# Tuning a nanobody against an ABC transporter, swap by swap

The target comes from an ABC transporter of Proteiniborus ethanoligenes and may be a single domain of it: MRQDAILFEDTLRNNITMYQDVPDEKVISILSKVGLDSYANHDSLDMLILEGGTNLSGGEKRRVTLARSCLYS

The starting binder is a 122-residue nanobody: QVQLVESGGGLVQPGGSLRLSCAASGFTISNKLMGWYRQAPGKQRELVARFYKNRATRYADSVKGRFTISGDNAKNTVYLQMNSLKPEDTAVYYCNAIFFDLAYGVIVGKYWGQGTQVTVSS

Predicted complex (target, then binder):
């Protein structure tokens, strides 16, 4: 089912940038904008997201996918 | 139609080697996020190796130094070279492709092959 493909096993950085070359400062700014202030720092960008985001809350998963959309809008 | 076909699995003794192939059709691998996952009986599917734009980008800690992911754009094929195999590597290995739509910041496709069995036993 395609909805469970919202997140993939990789870092928070890569889940947001989708492997594009984006400065960390911009990723951090976007994280703050979507309400993920606790992740809006350099150390958190390397946090591992498990396949399908199973180590995140439902609200956190939704906000990570929102961060992608904000980055690319 | 998007299709991923794995091959190269089999029965091998501990310490042996296998090379898995994932032949892709219906798309070109050159700009897709490619990967190998594995699933042992009773366990969750886990990432083994990730490949993007001609580079290995991630390996699971359990396979670092033993496995190598690579790709051949001309053959539209991704490979997993597995060396120094251990019984713990026994699993069905799946090829995976993830399609991005960067205009909207979304994943528009996540595709899996049917899998190829790797069995490492004495």
């Amino acid at each position: 089912m395609r909805q469970d493909a919202i997140l993939f096993e990789d870092t928070l950085r890569n889940n947001i940038t989708m492997y594009q070359d984006v400065p960390d400062e911009k990723v951090i700014s976007i994280l703050s904008k979507v309400g993920l202030d606790s992740y809006a720092n350099h150390d958190s960008l390397d946090m591992l997201i498990l396949e399908g985001g199973t180590n995140l809350s439902g609200g956190e998963k939704r906000r990570v996918t929102l961060a992608r959309s904000c980055l690319y809008s | 139609q998007v299709q991923l076909v794995e091959s190269g699995g089999g029965l091998v003794q501990p310490g042996g080697s296998l090379r898995l192939s994932c032949a892709a059709s219906g798309f070109t691998i050159s700009n897709k996020l490619m990967g190998w996952y594995r699933q042992a009986p009773g366990k969750q599917r886990e990432l083994v190796a990730r490949f993007y734009k001609n580079r290995a980008t991630r390996y699971a800690d359990s396979v670092k130094g033993r496995f190598t992911i690579s790709g051949d754009n001309a053959k539209n094929t991704v490979y997993l070279q597995m060396n120094s195999l251990k019984p713990e590597d026994t699993a069905v290995y799946y090829c995976n492709a993830i399609f991005f739509d960067l205009a909207y910041g979304v994943i528009v496709g996540k595709y899996w092959g049917q899998g190829t069995q790797v069995t490492v036993s004495s």

Residues are numbered sequentially along each chain, with no antibody numbering scheme. Every structure and binding outcome here is computed rather than measured.

The site is mostly loops. Target I6, F8, M18 and Y19 offer a hydrophobic surface, bordered by acidic E9, D10 and E51, polar Q20, and a helix bearing R68, S69 and Y72. The nanobody meets it with all three CDR loops and some framework. Each candidate is built on, and compared with, the best design so far, called the reference.

## 1. R58Y and G105D

Binder R58, in CDR2, grazes target D10, T11 and L48, while G105, in CDR3, lies close to target M18, R68, S69 and Y72. Carrying R58Y and G105D, the nanobody is predicted to be a much weaker binder than the reference.

No reliable pose emerges. Losing a positive charge near target D10 could hurt, as could crowding the helix, but the pair can't be separated.

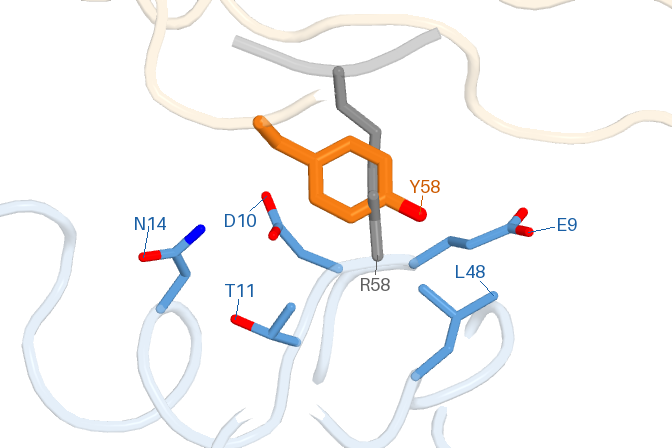
R58Y near target E9, D10, T11, N14 and L48, with the old side chain gray, the new one orange and target residues blue. Dashes in these pictures mark polar contacts in a single prediction; a bond that most other predictions lack is treated as absent in the text.

## 2. L102D

In CDR3, L102 rests against target M18, Q20 and Y72. L102D is worth a look, because it is predicted to impair binding.

The binder adopts a different pose, with aspartate touching only target Y72. A short, charged side chain likely suits this largely nonpolar patch poorly.

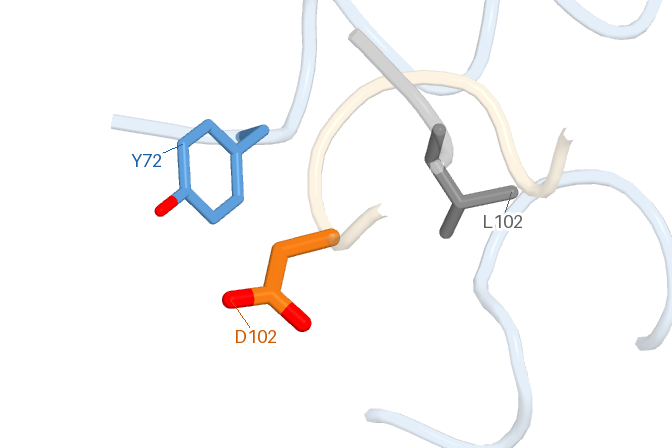
L102D beside target Y72, with the old binder laid onto the new pose.

## 3. T57R

T57, in CDR2, hydrogen-bonds to target Y19 and leans against it. Relative to the reference, T57R strengthens the predicted association, and it is carried forward.

The arginine itself makes no steady contact. Binder R50 now packs against target F8 and Y19, and binder A56 against Y19, while F100 and L102 lose some packing. These shifts don't clearly explain the gain.

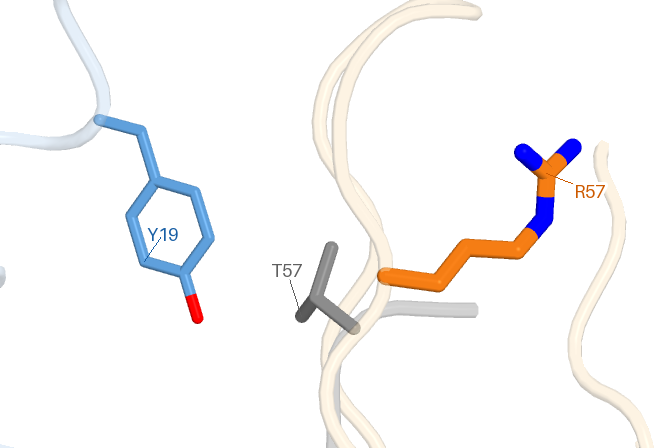
T57R beside target Y19.

## 4. A56L and I98V

A56, in CDR2, touches target Y19, and I98, in CDR3, sits on target F8. Carrying A56L and I98V, the candidate is predicted to be a weaker binder than the reference.

Leucine still meets target Y19, but valine hardly reaches F8, and binder G105 loses a backbone hydrogen bond to target S69. Shortening position 98 may loosen the hydrophobic fit, though either swap could be responsible.

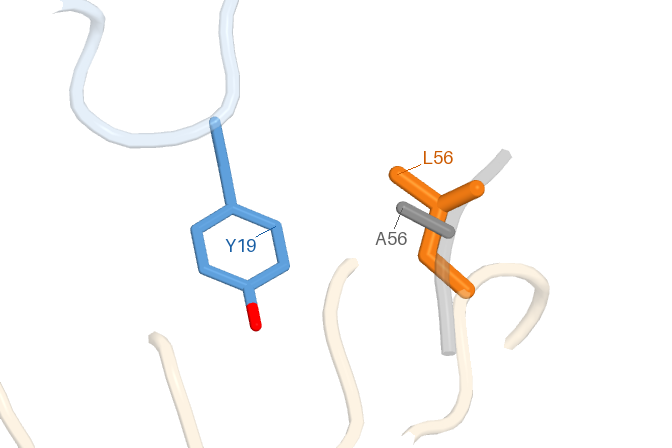
A56L beside target Y19.

## 5. Y52R and A103S

CDR2's Y52 packs against target Y19 and Q20 and hydrogen-bonds to Q20. A103, in CDR3, only brushes target Y72. The notable thing about Y52R with A103S is a predicted drop in binding.

Arginine keeps the contact with target Y19 but loses Q20, while serine stays as peripheral as alanine. The missing hydrogen bond is a plausible cause, though it isn't tested alone.

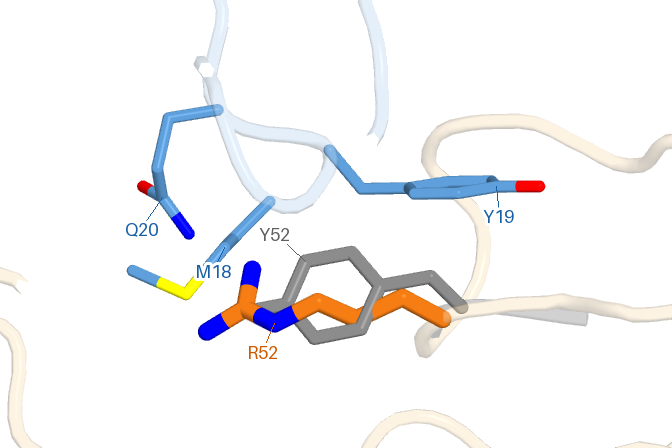
Y52R among target M18, Y19 and Q20.

## 6. K110E

K110, in CDR3, forms a salt bridge with target E51, hydrogen-bonds to the backbone of target L7 and touches A5. Relative to the reference, K110E weakens the modelled association.

Glutamate merely rests on target I6. Binder R50 switches its salt bridge from target D10 to E51, and binder L47 loses its backbone hydrogen bond to target E9. The lysine's charge probably helps hold this acidic edge in register.

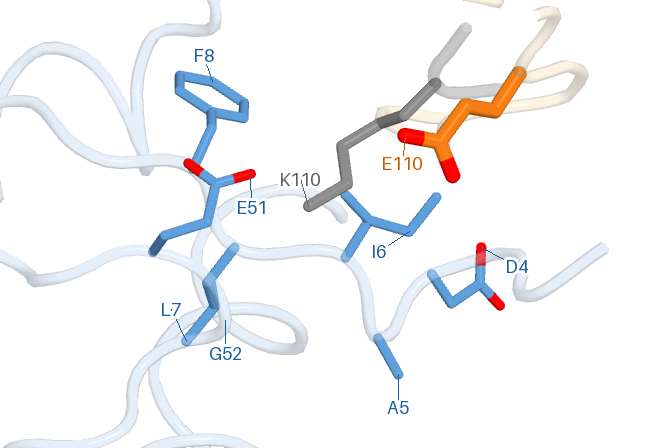
K110E with target residues D4 through F8, E51 and G52.

## 7. R55A

R55, in CDR2, makes only glancing contact with target Y19. Carrying R55A, the nanobody is expected to bind about as well as the reference, which stays in place.

Alanine is just as marginal, and packing gained and lost elsewhere seems to balance out. This side chain appears to contribute little.

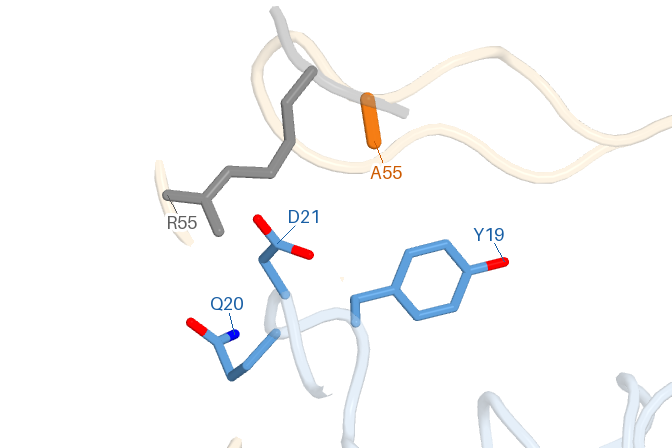
R55A near target Y19, Q20 and D21.

## 8. R58E and G105R

In the current reference, binder R58 forms a salt bridge with target D10, and the backbone of G105 hydrogen-bonds to target S69. R58E with G105R deserves attention, because the pair is predicted to impair binding severely.

Glutamate hydrogen-bonds to target N14 instead. The new arginine lies against target R68 and Y72, with a backbone hydrogen bond to R68, and binder Y37 loses target E51. Both swaps bring like charges together, so repulsion at either could contribute.

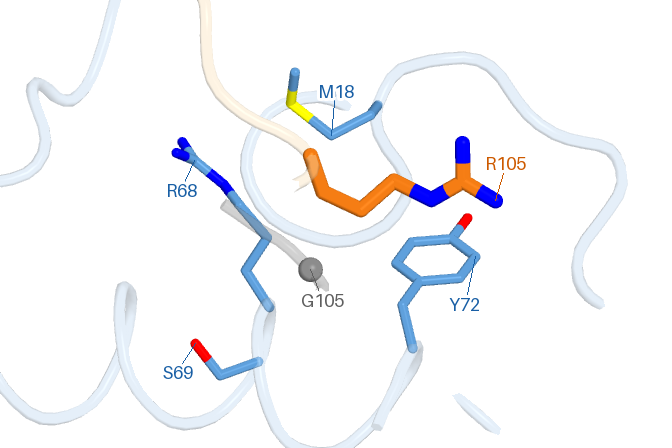
G105R among target M18, R68, S69 and Y72.

## 9. K110A

This swap removes the lysine that reaches target A5, L7 and E51. Relative to the reference, K110A weakens the predicted association.

Alanine scarcely touches target I6, and binder R50 again leaves target D10 for E51. Since neutral and acidic replacements both fall short, losing the lysine's interactions is a likelier explanation than repulsion alone.

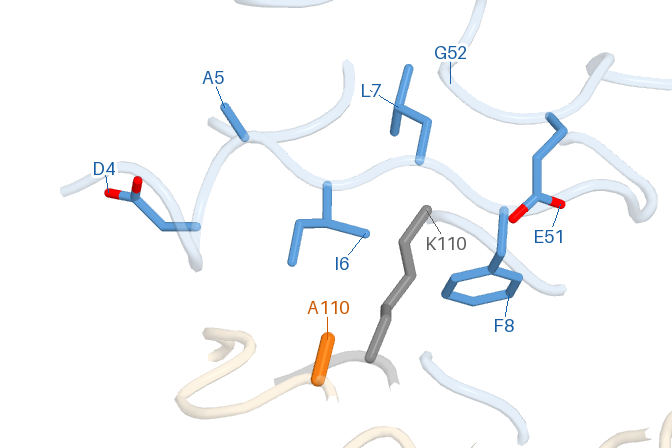
K110A with target residues D4 through F8, E51 and G52.

## 10. L102F

Binder L102 now touches target Q20 and Y72, but no longer M18. Carrying L102F, the candidate is predicted to be a stronger binder, and it becomes the reference.

Phenylalanine spans target M18, Q20 and Y72. Binder F100 also settles against target R68 and Y72, and binder R57 reaches target Y19. The broad ring likely fills a patch that leucine only partly covers.

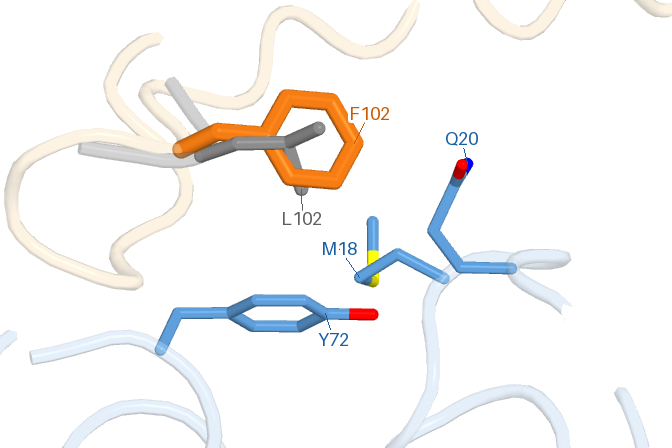
L102F among target M18, Q20 and Y72.

## 11. Y52G and F102Y

Binder Y52 lies on target Y19 and hydrogen-bonds to Q20, while F102 covers target M18, Q20 and Y72. Y52G with F102Y is worth a look, because the pair is expected to impair binding.

Glycine makes no lasting contact. The new tyrosine hydrogen-bonds to target Q20 and the backbone of M18, but stops packing against M18. Those polar gains may not repay the lost packing, though neither swap is isolated.

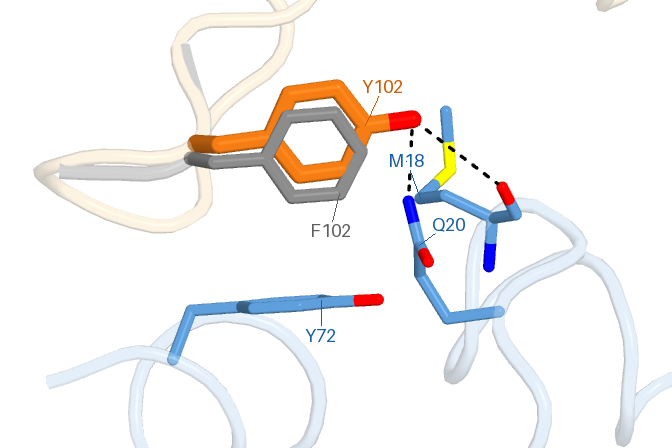
F102Y among target M18, Q20 and Y72.

## 12. I98T and G105T

Binder I98 rests on target F8, and the G105 backbone bonds to target S69. Relative to the reference, I98T with G105T greatly weakens the predicted association.

The candidate has no dependable pose to inspect. Threonine may be too small and polar for target F8, or too bulky where glycine approaches the helix.

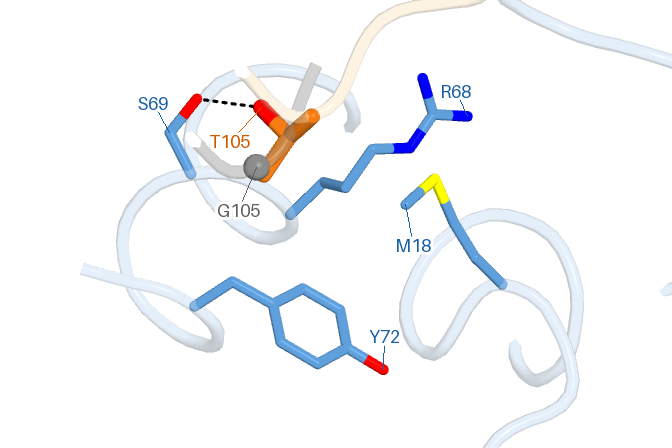
G105T near target M18, R68, S69 and Y72.

## 13. Y52F and I107F

Y52F removes the hydroxyl from the tyrosine that meets target Y19 and Q20. I107F enlarges a CDR3 residue nestled among target I6, F8, M18 and R68. Carrying both, the nanobody is expected to be a far weaker binder than the reference.

F52 keeps target Y19 but loses the hydrogen bond to Q20. F107 keeps the same neighbors, yet the pose shifts and binder R50 trades target D10 for E51. The lost bond and the added bulk may both count.

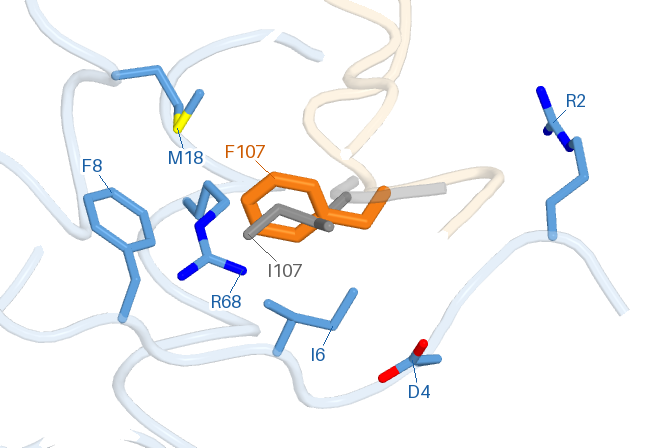
I107F with target R2, D4, I6, F8, M18 and R68.

## 14. L33F and Y52R

L33, in CDR1, touches target F8, M18 and Y19, and Y52 contacts target Y19 and Q20. What makes L33F with Y52R interesting is that predicted binding hardly moves, so the reference stands.

F33 covers target M18 and Y19 but not F8, and R52 only skims Q20. A gain at position 33 could be masking a loss at 52.

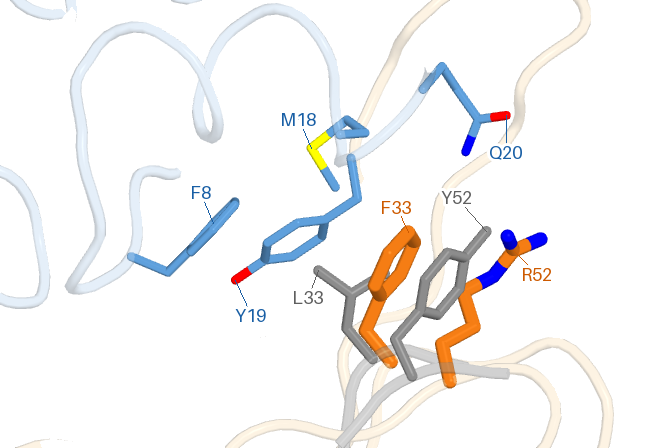
L33F and Y52R with target F8, M18, Y19 and Q20.

## 15. I107F

Here the isoleucine among target I6, F8, M18 and R68 is swapped on its own. Relative to the reference, I107F weakens the modelled association.

The ring keeps those contacts and adds target Q3, but the pose shifts again, breaking the links from binder R50 to target D10 and from the L47 backbone to target E9. Phenylalanine is probably too bulky here. The larger loss in candidate 13 suggests that the Y52 hydroxyl matters too.

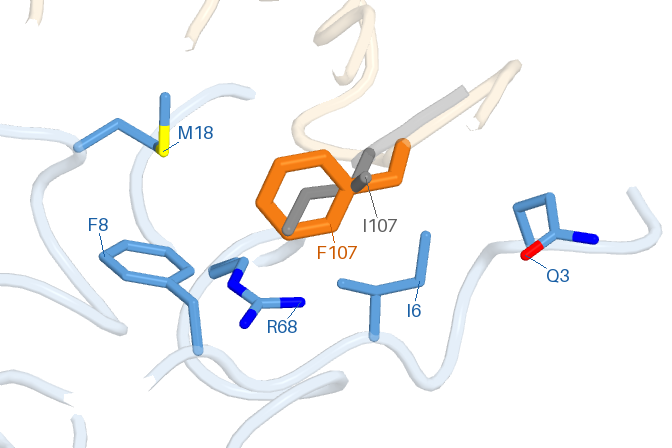
I107F with target Q3, I6, F8, M18 and R68.

## 16. L33F and Y104V

Binder L33 contacts target F8, M18 and Y19, while Y104, in CDR3, just brushes target S69 and S73. Carrying L33F and Y104V, the candidate is predicted to be a stronger binder, and both swaps enter the reference.

F33 lies against target M18 and Y19, and V104 remains marginal beside S69. The ring may fit that surface better than leucine, but the contacts don't reveal which swap earns the gain.

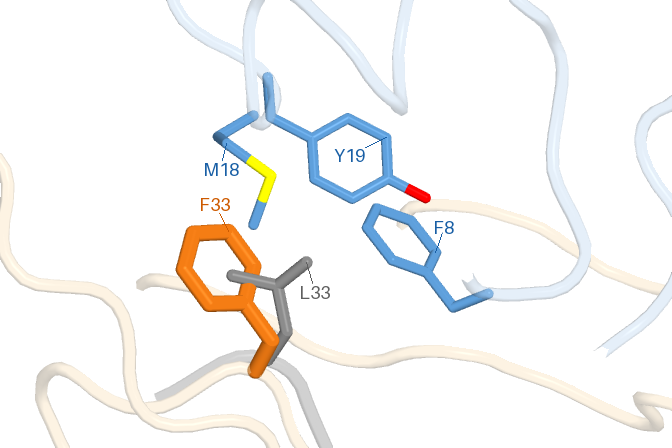
L33F with target F8, M18 and Y19.

## 17. F33P

Binder F33 sits against target M18 and Y19. F33P merits a look, because it is predicted to impair binding.

Proline touches only target Y19, and binder R50 loses its salt bridge with target D10. Proline probably covers too little surface, and it may also distort the backbone.

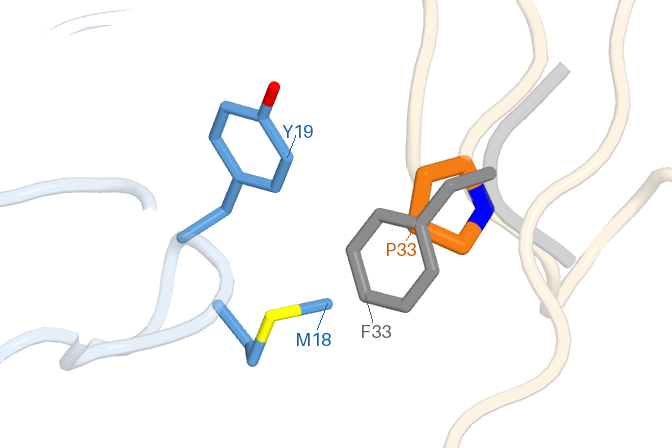
F33P beside target M18 and Y19.

## 18. F102L

This swap restores leucine where the ring spans target M18, Q20 and Y72. Relative to the reference, F102L sharply weakens the predicted association.

Leucine keeps target Q20 and Y72 but misses M18, and binder R57 loses target Y19. Mirroring candidate 10, this supports the idea that the patch needs a broad nonpolar side chain.

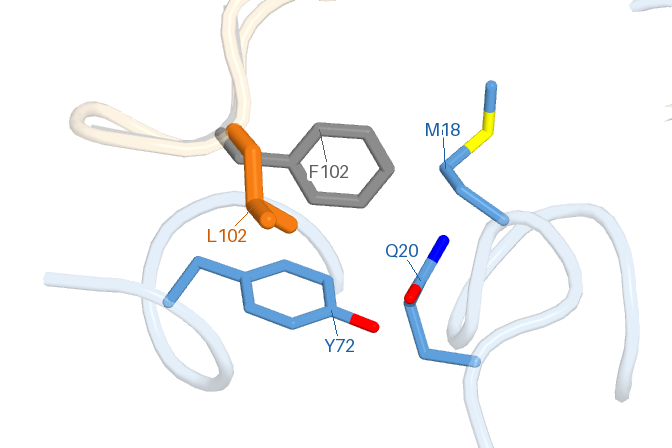
F102L among target M18, Q20 and Y72.

## 19. R58L

Binder R58 both packs against target D10 and forms a salt bridge with it. Carrying R58L, the nanobody is predicted to be a much weaker binder than the reference.

Leucine preserves the packing but cannot pair with the charge. That points to the salt bridge, and suggests that losing R58 could account for much of the drop in candidates 1 and 8.

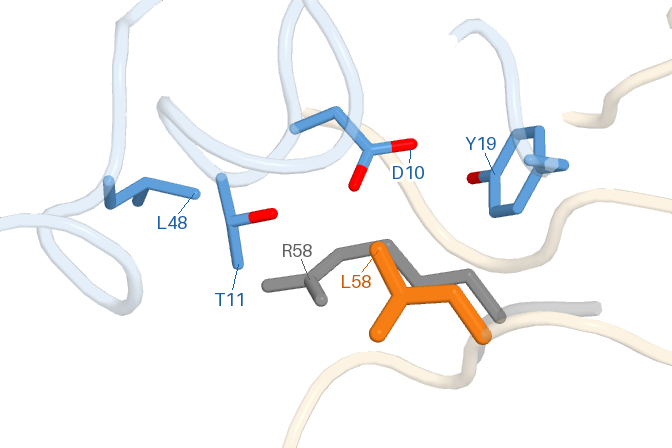
R58L near target D10, T11, Y19 and L48.

## The resulting design

Candidate 16 is the best overall, carrying L33F, T57R, L102F and Y104V. Its interface is confidently modelled, and it is predicted to bind far better than the starting nanobody.

Its sequence is: QVQLVESGGGLVQPGGSLRLSCAASGFTISNKFMGWYRQAPGKQRELVARFYKNRARRYADSVKGRFTISGDNAKNTVYLQMNSLKPEDTAVYYCNAIFFDFAVGVIVGKYWGQGTQVTVSS

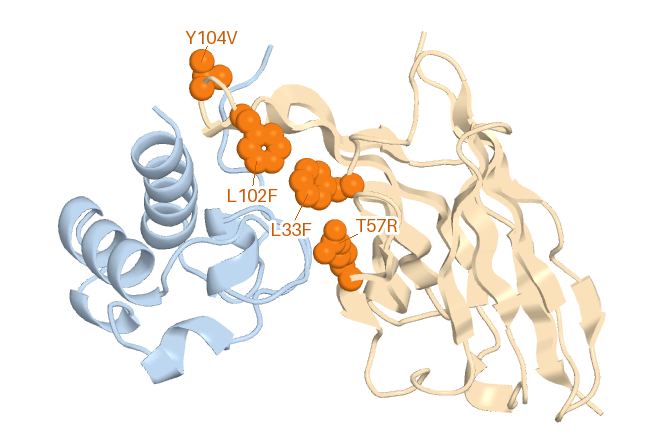
The whole final complex, with the target pale blue, the binder pale orange and side chains that differ from the start as orange spheres.

## What this target wants

The predictions favor hydrophobic coverage sized to each spot. Phenylalanine at binder position 102 spans target M18, Q20 and Y72 alongside binder F100, and does better than leucine, which in turn beats aspartate. Position 33 seems to need a substantial nonpolar side chain against target M18 and Y19. Near target F8, isoleucine is favored over phenylalanine at binder position 107, and tentatively over smaller residues at 98.

At the acidic edge, the predictions favor positive charge, with binder R58 and R50 facing target D10 and binder K110 facing target E51. Framework residues Y37 and W112 also meet target E51, and L47 meets target E9. Binder Y52 appears useful for combining packing on target Y19 with a hydrogen bond to Q20. Arginine is preferred to threonine at binder position 57 for less obvious reasons, while position 55 tolerates alanine.

The swaps to avoid, on these predictions, remove the charge at 58 or 110, shrink 102, enlarge 107 or put proline at 33. Keeping G105 beside the target helix also looks prudent, although it is only ever changed together with another residue.